Student: The target is enoyl-CoA hydratase: MAEPKIFTSAQELRDAVGEELGHSDWLEIDQTRIDRFAEATGDHQWIHVDPERAAAGPFGRPIAHGYLTLSLLPVLVPQVLQVEGAKMGINYGTNKVRFPSPVPVGSRLRATAVLRSVEEAGGGVQVTALVTVEREDGDKPACVAESVSRYYF

The starting minibinder is: MSYREQALEILKELRDLYIAGASLKVLKEALEEAAERVYDFYKKAEGDERKKLKKAAEALKRALKVDPDIQLVYAFYIIGVLDDDADIFGIF

Here is the predicted structure of the unmutated complex.
Amino acid sequence: MAEPKIFTSAQELRDAVGEELGHSDWLEIDQTRIDRFAEATGDHQWIHVDPERAAAGPFGRPIAHGYLTLSLLPVLVPQVLQVEGAKMGINYGTNKVRFPSPVPVGSRLRATAVLRSVEEAGGGVQVTALVTVEREDGDKPACVAESVSRYYF
Amino acid sequence: MSYREQALEILKELRDLYIAGASLKVLKEALEEAAERVYDFYKKAEGDERKKLKKAAEALKRALKVDPDIQLVYAFYIIGVLDDDADIFGIF
């Protein structure tokens, strides 16, 4: 069971730059989730939603959208780190995002994180974290994203 | 260039032909040629390089049996097998 690192101040965040923060629990990616993501985004490419055609492809089964994997960060990252005592925390976007390996149906994913920087930002702090989403059965990450958040204490 | 690097270059050129919308004849000829050349590289290679080239050659054999839009997915897959630094699976 994942136990996130809890931060209660800007200084605690600064002190943890470069520290590996642990990992989330595993999350299984099933076809139902992929199909719902396809419906929500309109991305019904056959590689995601057509098991018969995907069986002829190199993975033998459908794969998740790369953006689906990225979209899981709000579920996975709070299991790795949390900032308490802030008046507001804001998803301020991402910097570089890469997708080194596919996520076939049935894969289990989890996230780890390392804080890259903590900077002053207009009355709060801007935290940049390198988030790695790994597959249980893979040697390459499913997603590597530099997440940017702002916290106002 | 190593055999792996030569195969990777061939696969990137093949991918580019699919992306550019080359004719079915051009795509078929390029895919057949890629399969032959990568198989030859596999026969000559050793160690980890040979293992990667084997996977690539086997995938090219399967790609010859499917339609072009699936063949393009095979091309991306094989690039990922041959290039440890590839991070191309967000394209889907």

Tutor: All structures and outcomes here are predictions, with no binding measurements behind them.

Student: What is the expected binding outcome of the first step, A86K+F92D?

Tutor: Probably greatly diminished binding. Binder F92 rests against target I47 and I63 and shares a backbone hydrogen bond with G66, while binder A86 only grazes target P100 and K140. The variant has no reliable predicted placement. Putting a charge beside the isoleucines may be costly, but neither mutation is tested alone.

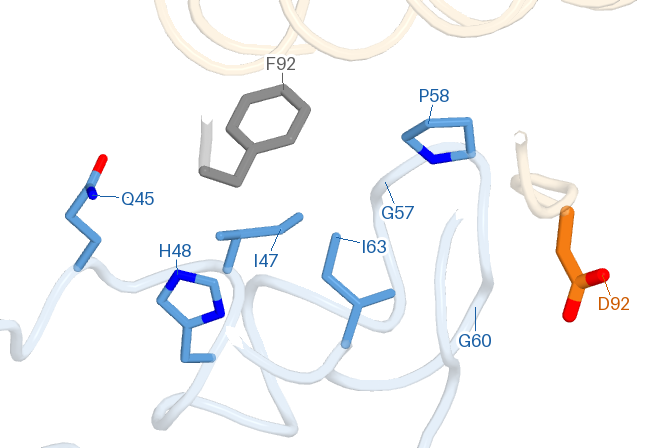
F92D overlaid on the earlier pose, with the old side chain gray, the new one orange, and target residues including I47, H48 and I63 blue. Only one of the repeated predictions is pictured each time, with dashes for its possible hydrogen bonds; only those that persist from model to model count as bonds in the text.

Student: Is D69Y a gain, a loss or neutral for binding?

Tutor: A predicted loss. D69, in binder helix 4, forms a salt bridge with target R53. Tyrosine still lies against that arginine but has no negative charge, which suggests that charge pairing is worth more here than packing.

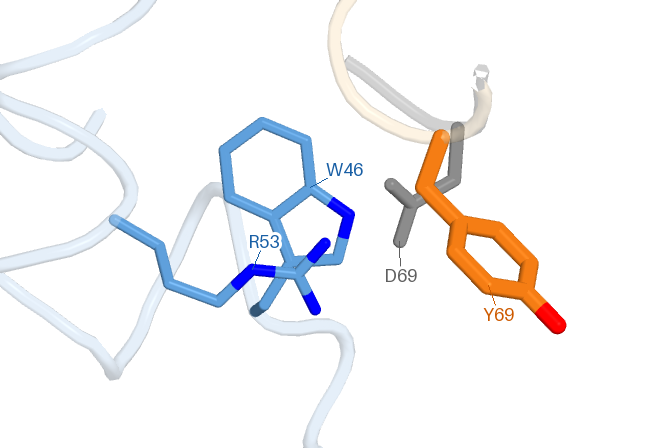
D69Y with target W46 and R53.

Student: Would D67W+G90F be a step backward?

Tutor: Yes, predicted binding worsens sharply. Binder loop residue D67 also pairs with target R53, and binder G90 lightly brushes target G66 and F99. The variant cannot be placed with confidence. Removing the salt bridge, crowding the loop where glycine sat, or both could be responsible.

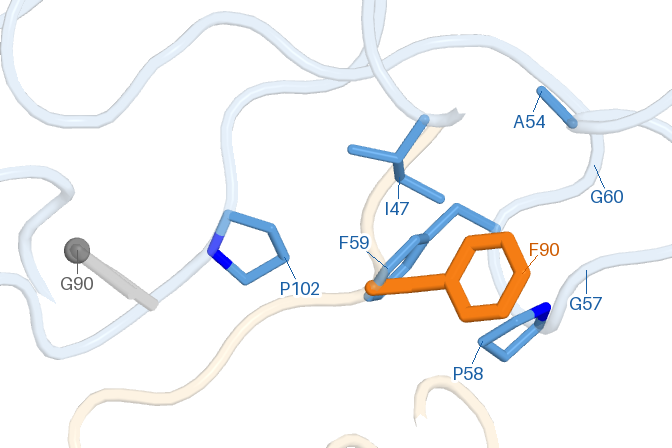
G90F overlaid on the earlier pose, with target residues including I47, P58, F59 and P102.

Student: Where does V66Q stand relative to the running best?

Tutor: About level in predicted binding. Binder loop residue V66 hardly reaches target A56, whereas the longer glutamine settles against it. That contact brings no evident benefit, so the starting design remains the running best.

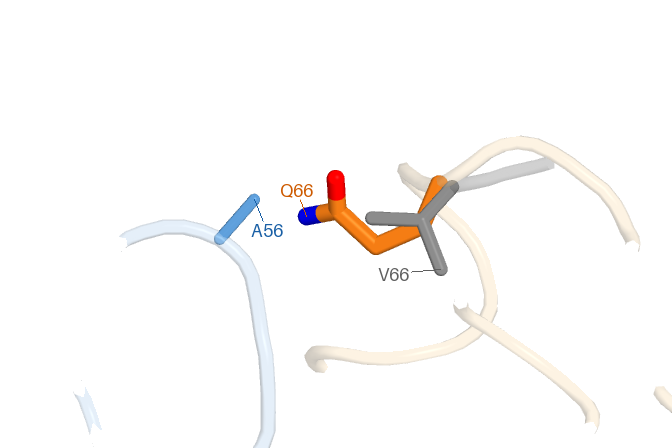
V66Q with target A56.

Student: How does Y77I perform against the running best?

Tutor: It probably underperforms by a wide margin. Y77, in binder helix 4, lies against P58 and F59 in a target loop, and with isoleucine no dependable binding arrangement emerges. A broad aromatic ring suits proline and phenylalanine surfaces, and a shorter, branched side chain likely cannot cover them.

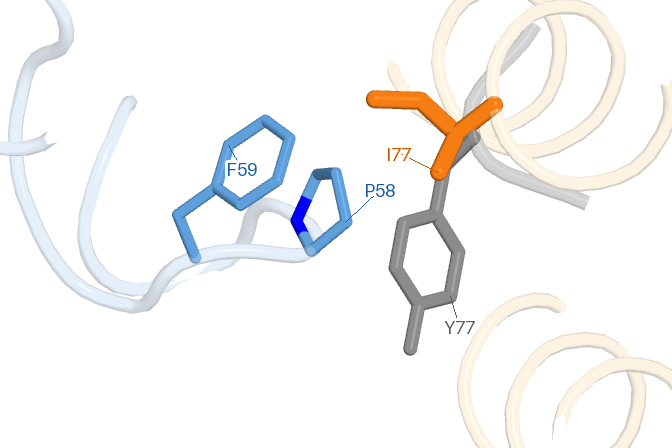
Y77I with target P58 and F59.

Student: What binding outcome is expected from Y74F?

Tutor: Probably unchanged binding. Y74, in the same binder helix, contacts target G57 and P58 and hydrogen-bonds to the backbone of A56 and G57. Phenylalanine keeps the packing without those bonds, while binder R62 gains a hydrogen bond to the G57 backbone. The hydroxyl seems dispensable, perhaps because R62 compensates. The running best keeps tyrosine.

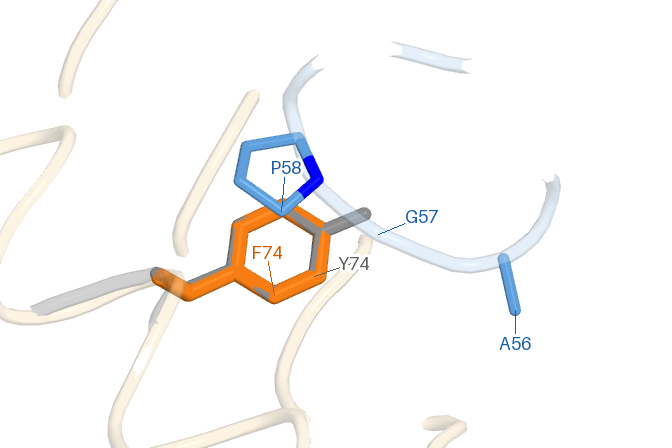
Y74F with target A56, G57 and P58.

Student: Would you label F92W a gain, a loss or neutral?

Tutor: Neutral, as modelled. At the binder's C terminus, tryptophan still leans on target I47 but gives up phenylalanine's contact with I63 and its backbone bond to G66. Either ring appears adequate beside I47, and F92 stays.

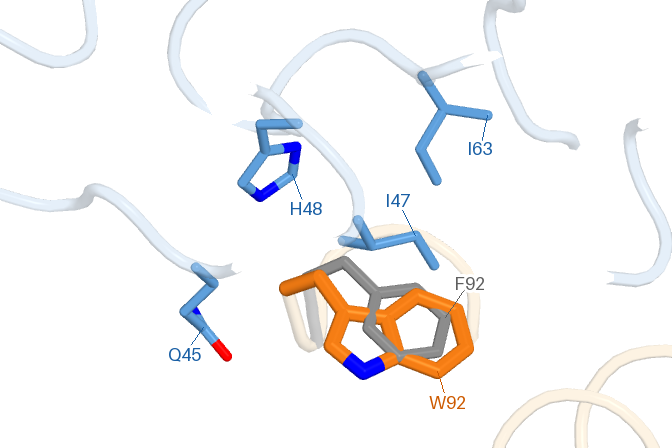
F92W with target Q45, I47, H48 and I63.

Student: Would D84W+A86D set the binder back?

Tutor: Yes, binding is predicted to worsen. In the binder's terminal loop, D84 only skims target K140, while W84 lies against D139 and K140. However, D86 loses alanine's faint contacts with target P100 and K140, and binder D87 loses its salt bridge to target R98. That lost pairing may outweigh the added packing, though it cannot be assigned to either mutation.

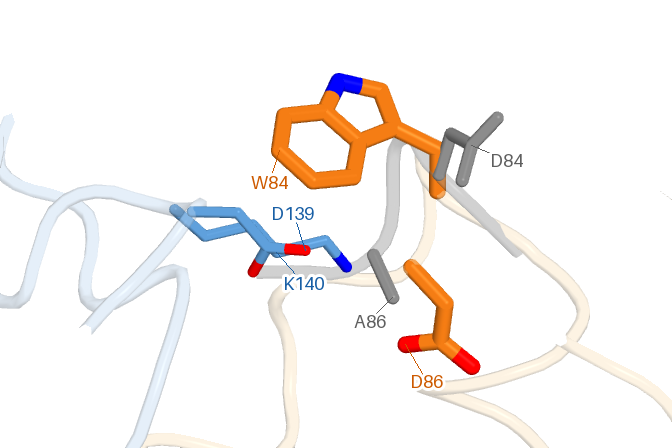
D84W+A86D with target D139 and K140.

Student: Where does I70E+F92I stand against the running best?

Tutor: Far behind in predicted binding. I70, in binder helix 4, nestles against target W46 and A56, and binder F92 covers target I47 and I63. No trustworthy pose is found for the variant. Glutamate is a poor chemical match for a nonpolar patch, and isoleucine may not replace the terminal ring, but their effects cannot be separated.

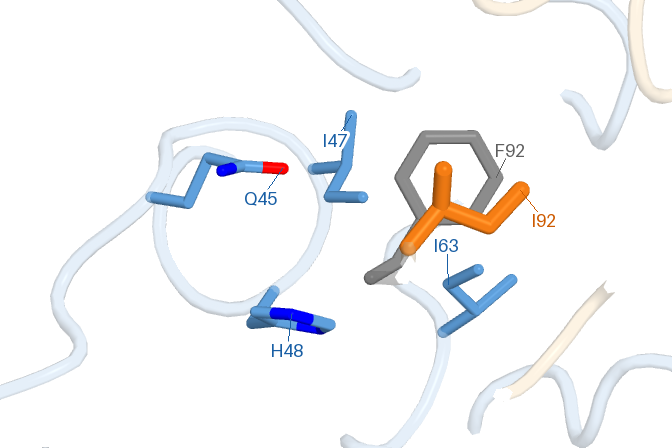
F92I with target Q45, I47, H48 and I63.

Student: How does F89G compare with the running best?

Tutor: It probably outperforms it, and becomes the new running best. Binder loop residue F89 touches target F59, P100, S101 and P102. Glycine gives up that packing but retains the backbone hydrogen bond to target F99.

Meanwhile, the backbone of binder A86 bonds to target K140, binder I88 pairs backbone to backbone with target P100, and binder V73 reaches target I47. Binder D87 loses its packing against target R98, and binder F92 its bond to target G66. A small, flexible residue may let the loop settle into a better overall fit.

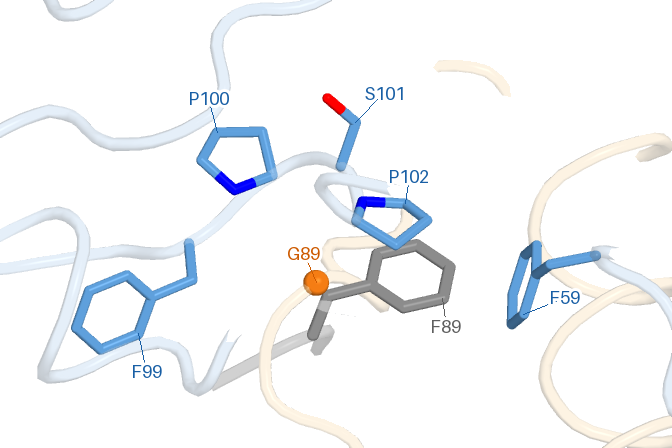
F89G with target F59, F99, P100, S101 and P102.

Student: What is the expected outcome of adding S23E+I91E?

Tutor: Probably little change in binding. Binder loop position 23 has no lasting target contact with either side chain. Binder I91 just grazes target I47, and glutamate loses that touch. Neither position seems to contribute much, and the pair is not carried forward.

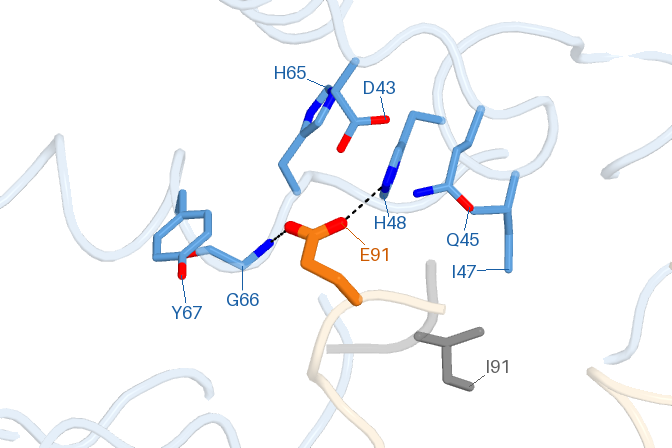
I91E with target residues including Q45, I47, H48 and G66.

Student: Is Y74M a gain, a loss or neutral?

Tutor: A large predicted loss. Methionine removes the binder's ring from target G57 and P58, along with the hydroxyl that bonds to the target backbone, and the pose becomes uncertain. Since phenylalanine is tolerated in the starting design, the flat ring is likely what matters most.

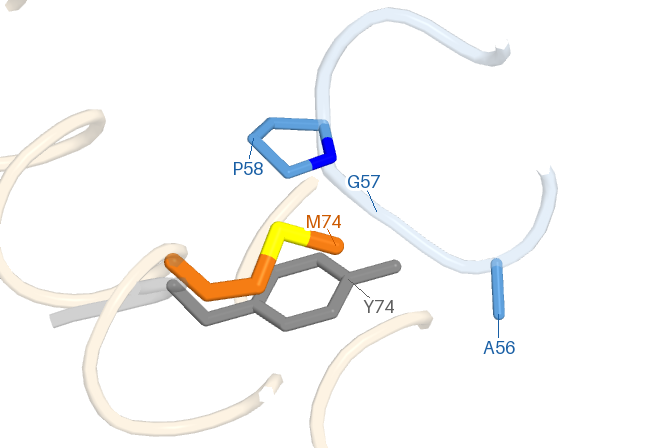
Y74M with target A56, G57 and P58.

Student: Would V73W be a step backward?

Tutor: Yes, modelled binding worsens. V73, in binder helix 4, sits against target W46, I47 and P58. Tryptophan keeps these partners and adds target I63, but the salt bridge from binder D67 to target R53 disappears. The bulk may shift the helix enough to disturb that pairing.

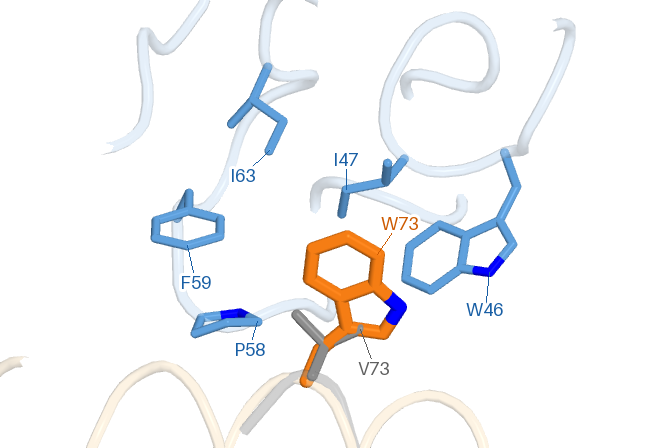
V73W with target W46, I47, P58, F59 and I63.

Student: Where does L11I+V73A stand relative to the running best?

Tutor: Ahead in predicted binding, so both mutations are carried forward. Position 11, in binder helix 1, has no persistent target contact before or after. Binder A73 keeps target W46 and P58 but lets go of I47, and binder D87 again packs against target R98. Alanine may let the helix seat more comfortably, which would fit the tryptophan result, but L11I could also contribute.

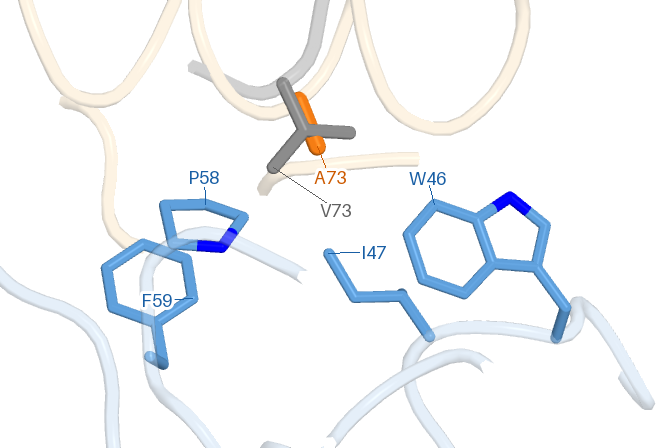
V73A with target W46, I47, P58 and F59.

Student: How does F76Y perform against the running best?

Tutor: It probably outperforms it, and is kept. The mutation adds a hydroxyl in binder helix 4, yet neither ring consistently touches the target. The contacts do not explain this improvement.

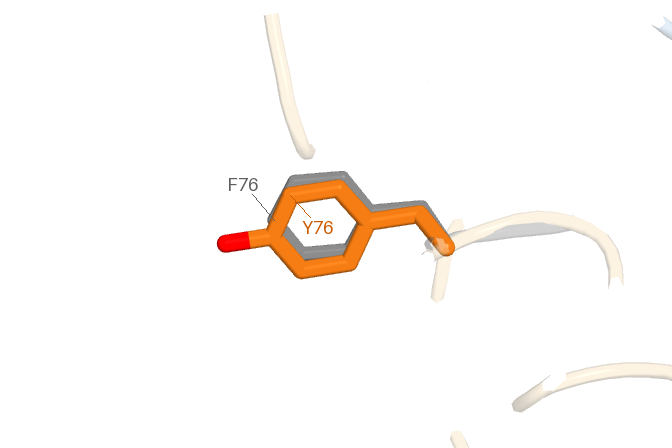
F76Y, with no target residue near enough to be drawn.

Student: What binding outcome is expected from D67E?

Tutor: Probably unchanged binding. The longer glutamate preserves the salt bridge to target R53, while elsewhere binder I88 loses contact with target F59. Either acid appears to serve, and the running best retains D67.

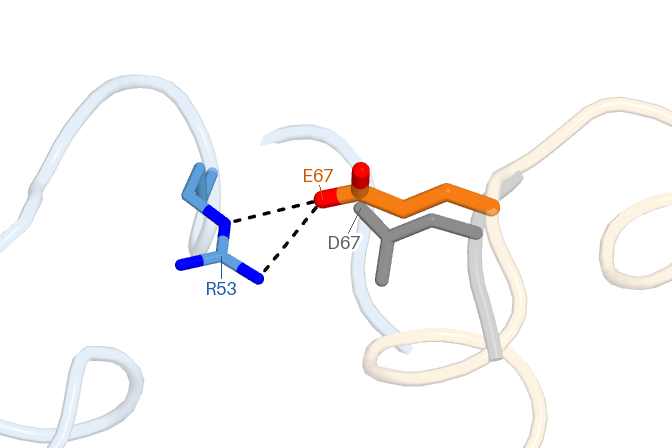
D67E with target R53.

Student: Which design is best overall?

Tutor: The one carrying L11I+V73A+F76Y+F89G. It is predicted to bind far better than the start, with a confidently modelled interface.

Its sequence is: MSYREQALEIIKELRDLYIAGASLKVLKEALEEAAERVYDFYKKAEGDERKKLKKAAEALKRALKVDPDIQLAYAYYIIGVLDDDADIGGIF

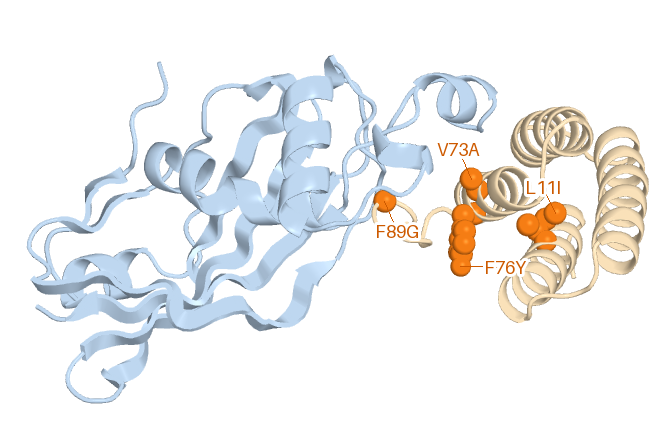
The whole final complex, with the target pale blue, the binder pale orange, and the side chains that differ from the start as orange spheres.

Student: What does this target want from a binder?

Tutor: The predictions favor a nonpolar helix face against target W46 and the stretch from A56 to F59. On the binder, that means hydrophobic I70, a small residue at 73, and aromatic rings at 74 and 77. Beside them, acidic side chains at binder 67 and 69 pair with target R53. Tyrosine is favored at binder 76, for reasons that remain unclear.

In the binder's terminal loop, they favor D87 paired with target R98, glycine at 89, and an aromatic residue at 92 against target I47. Backbone hydrogen bonds appear to hold much of this loop, linking binder D84 and A86 to target K140, binder I88 to target P100, and binder G89 to target F99.

They disfavor replacing the rings at binder 74 or 77 with nonaromatic side chains, removing the charge at 69, and adding bulk at 73. Acids at binder 70 or 92 and large rings at 67, 84 or 90 also look risky, though that evidence comes only from paired mutations. Extra packing does not appear to pay when a salt bridge is lost along the way.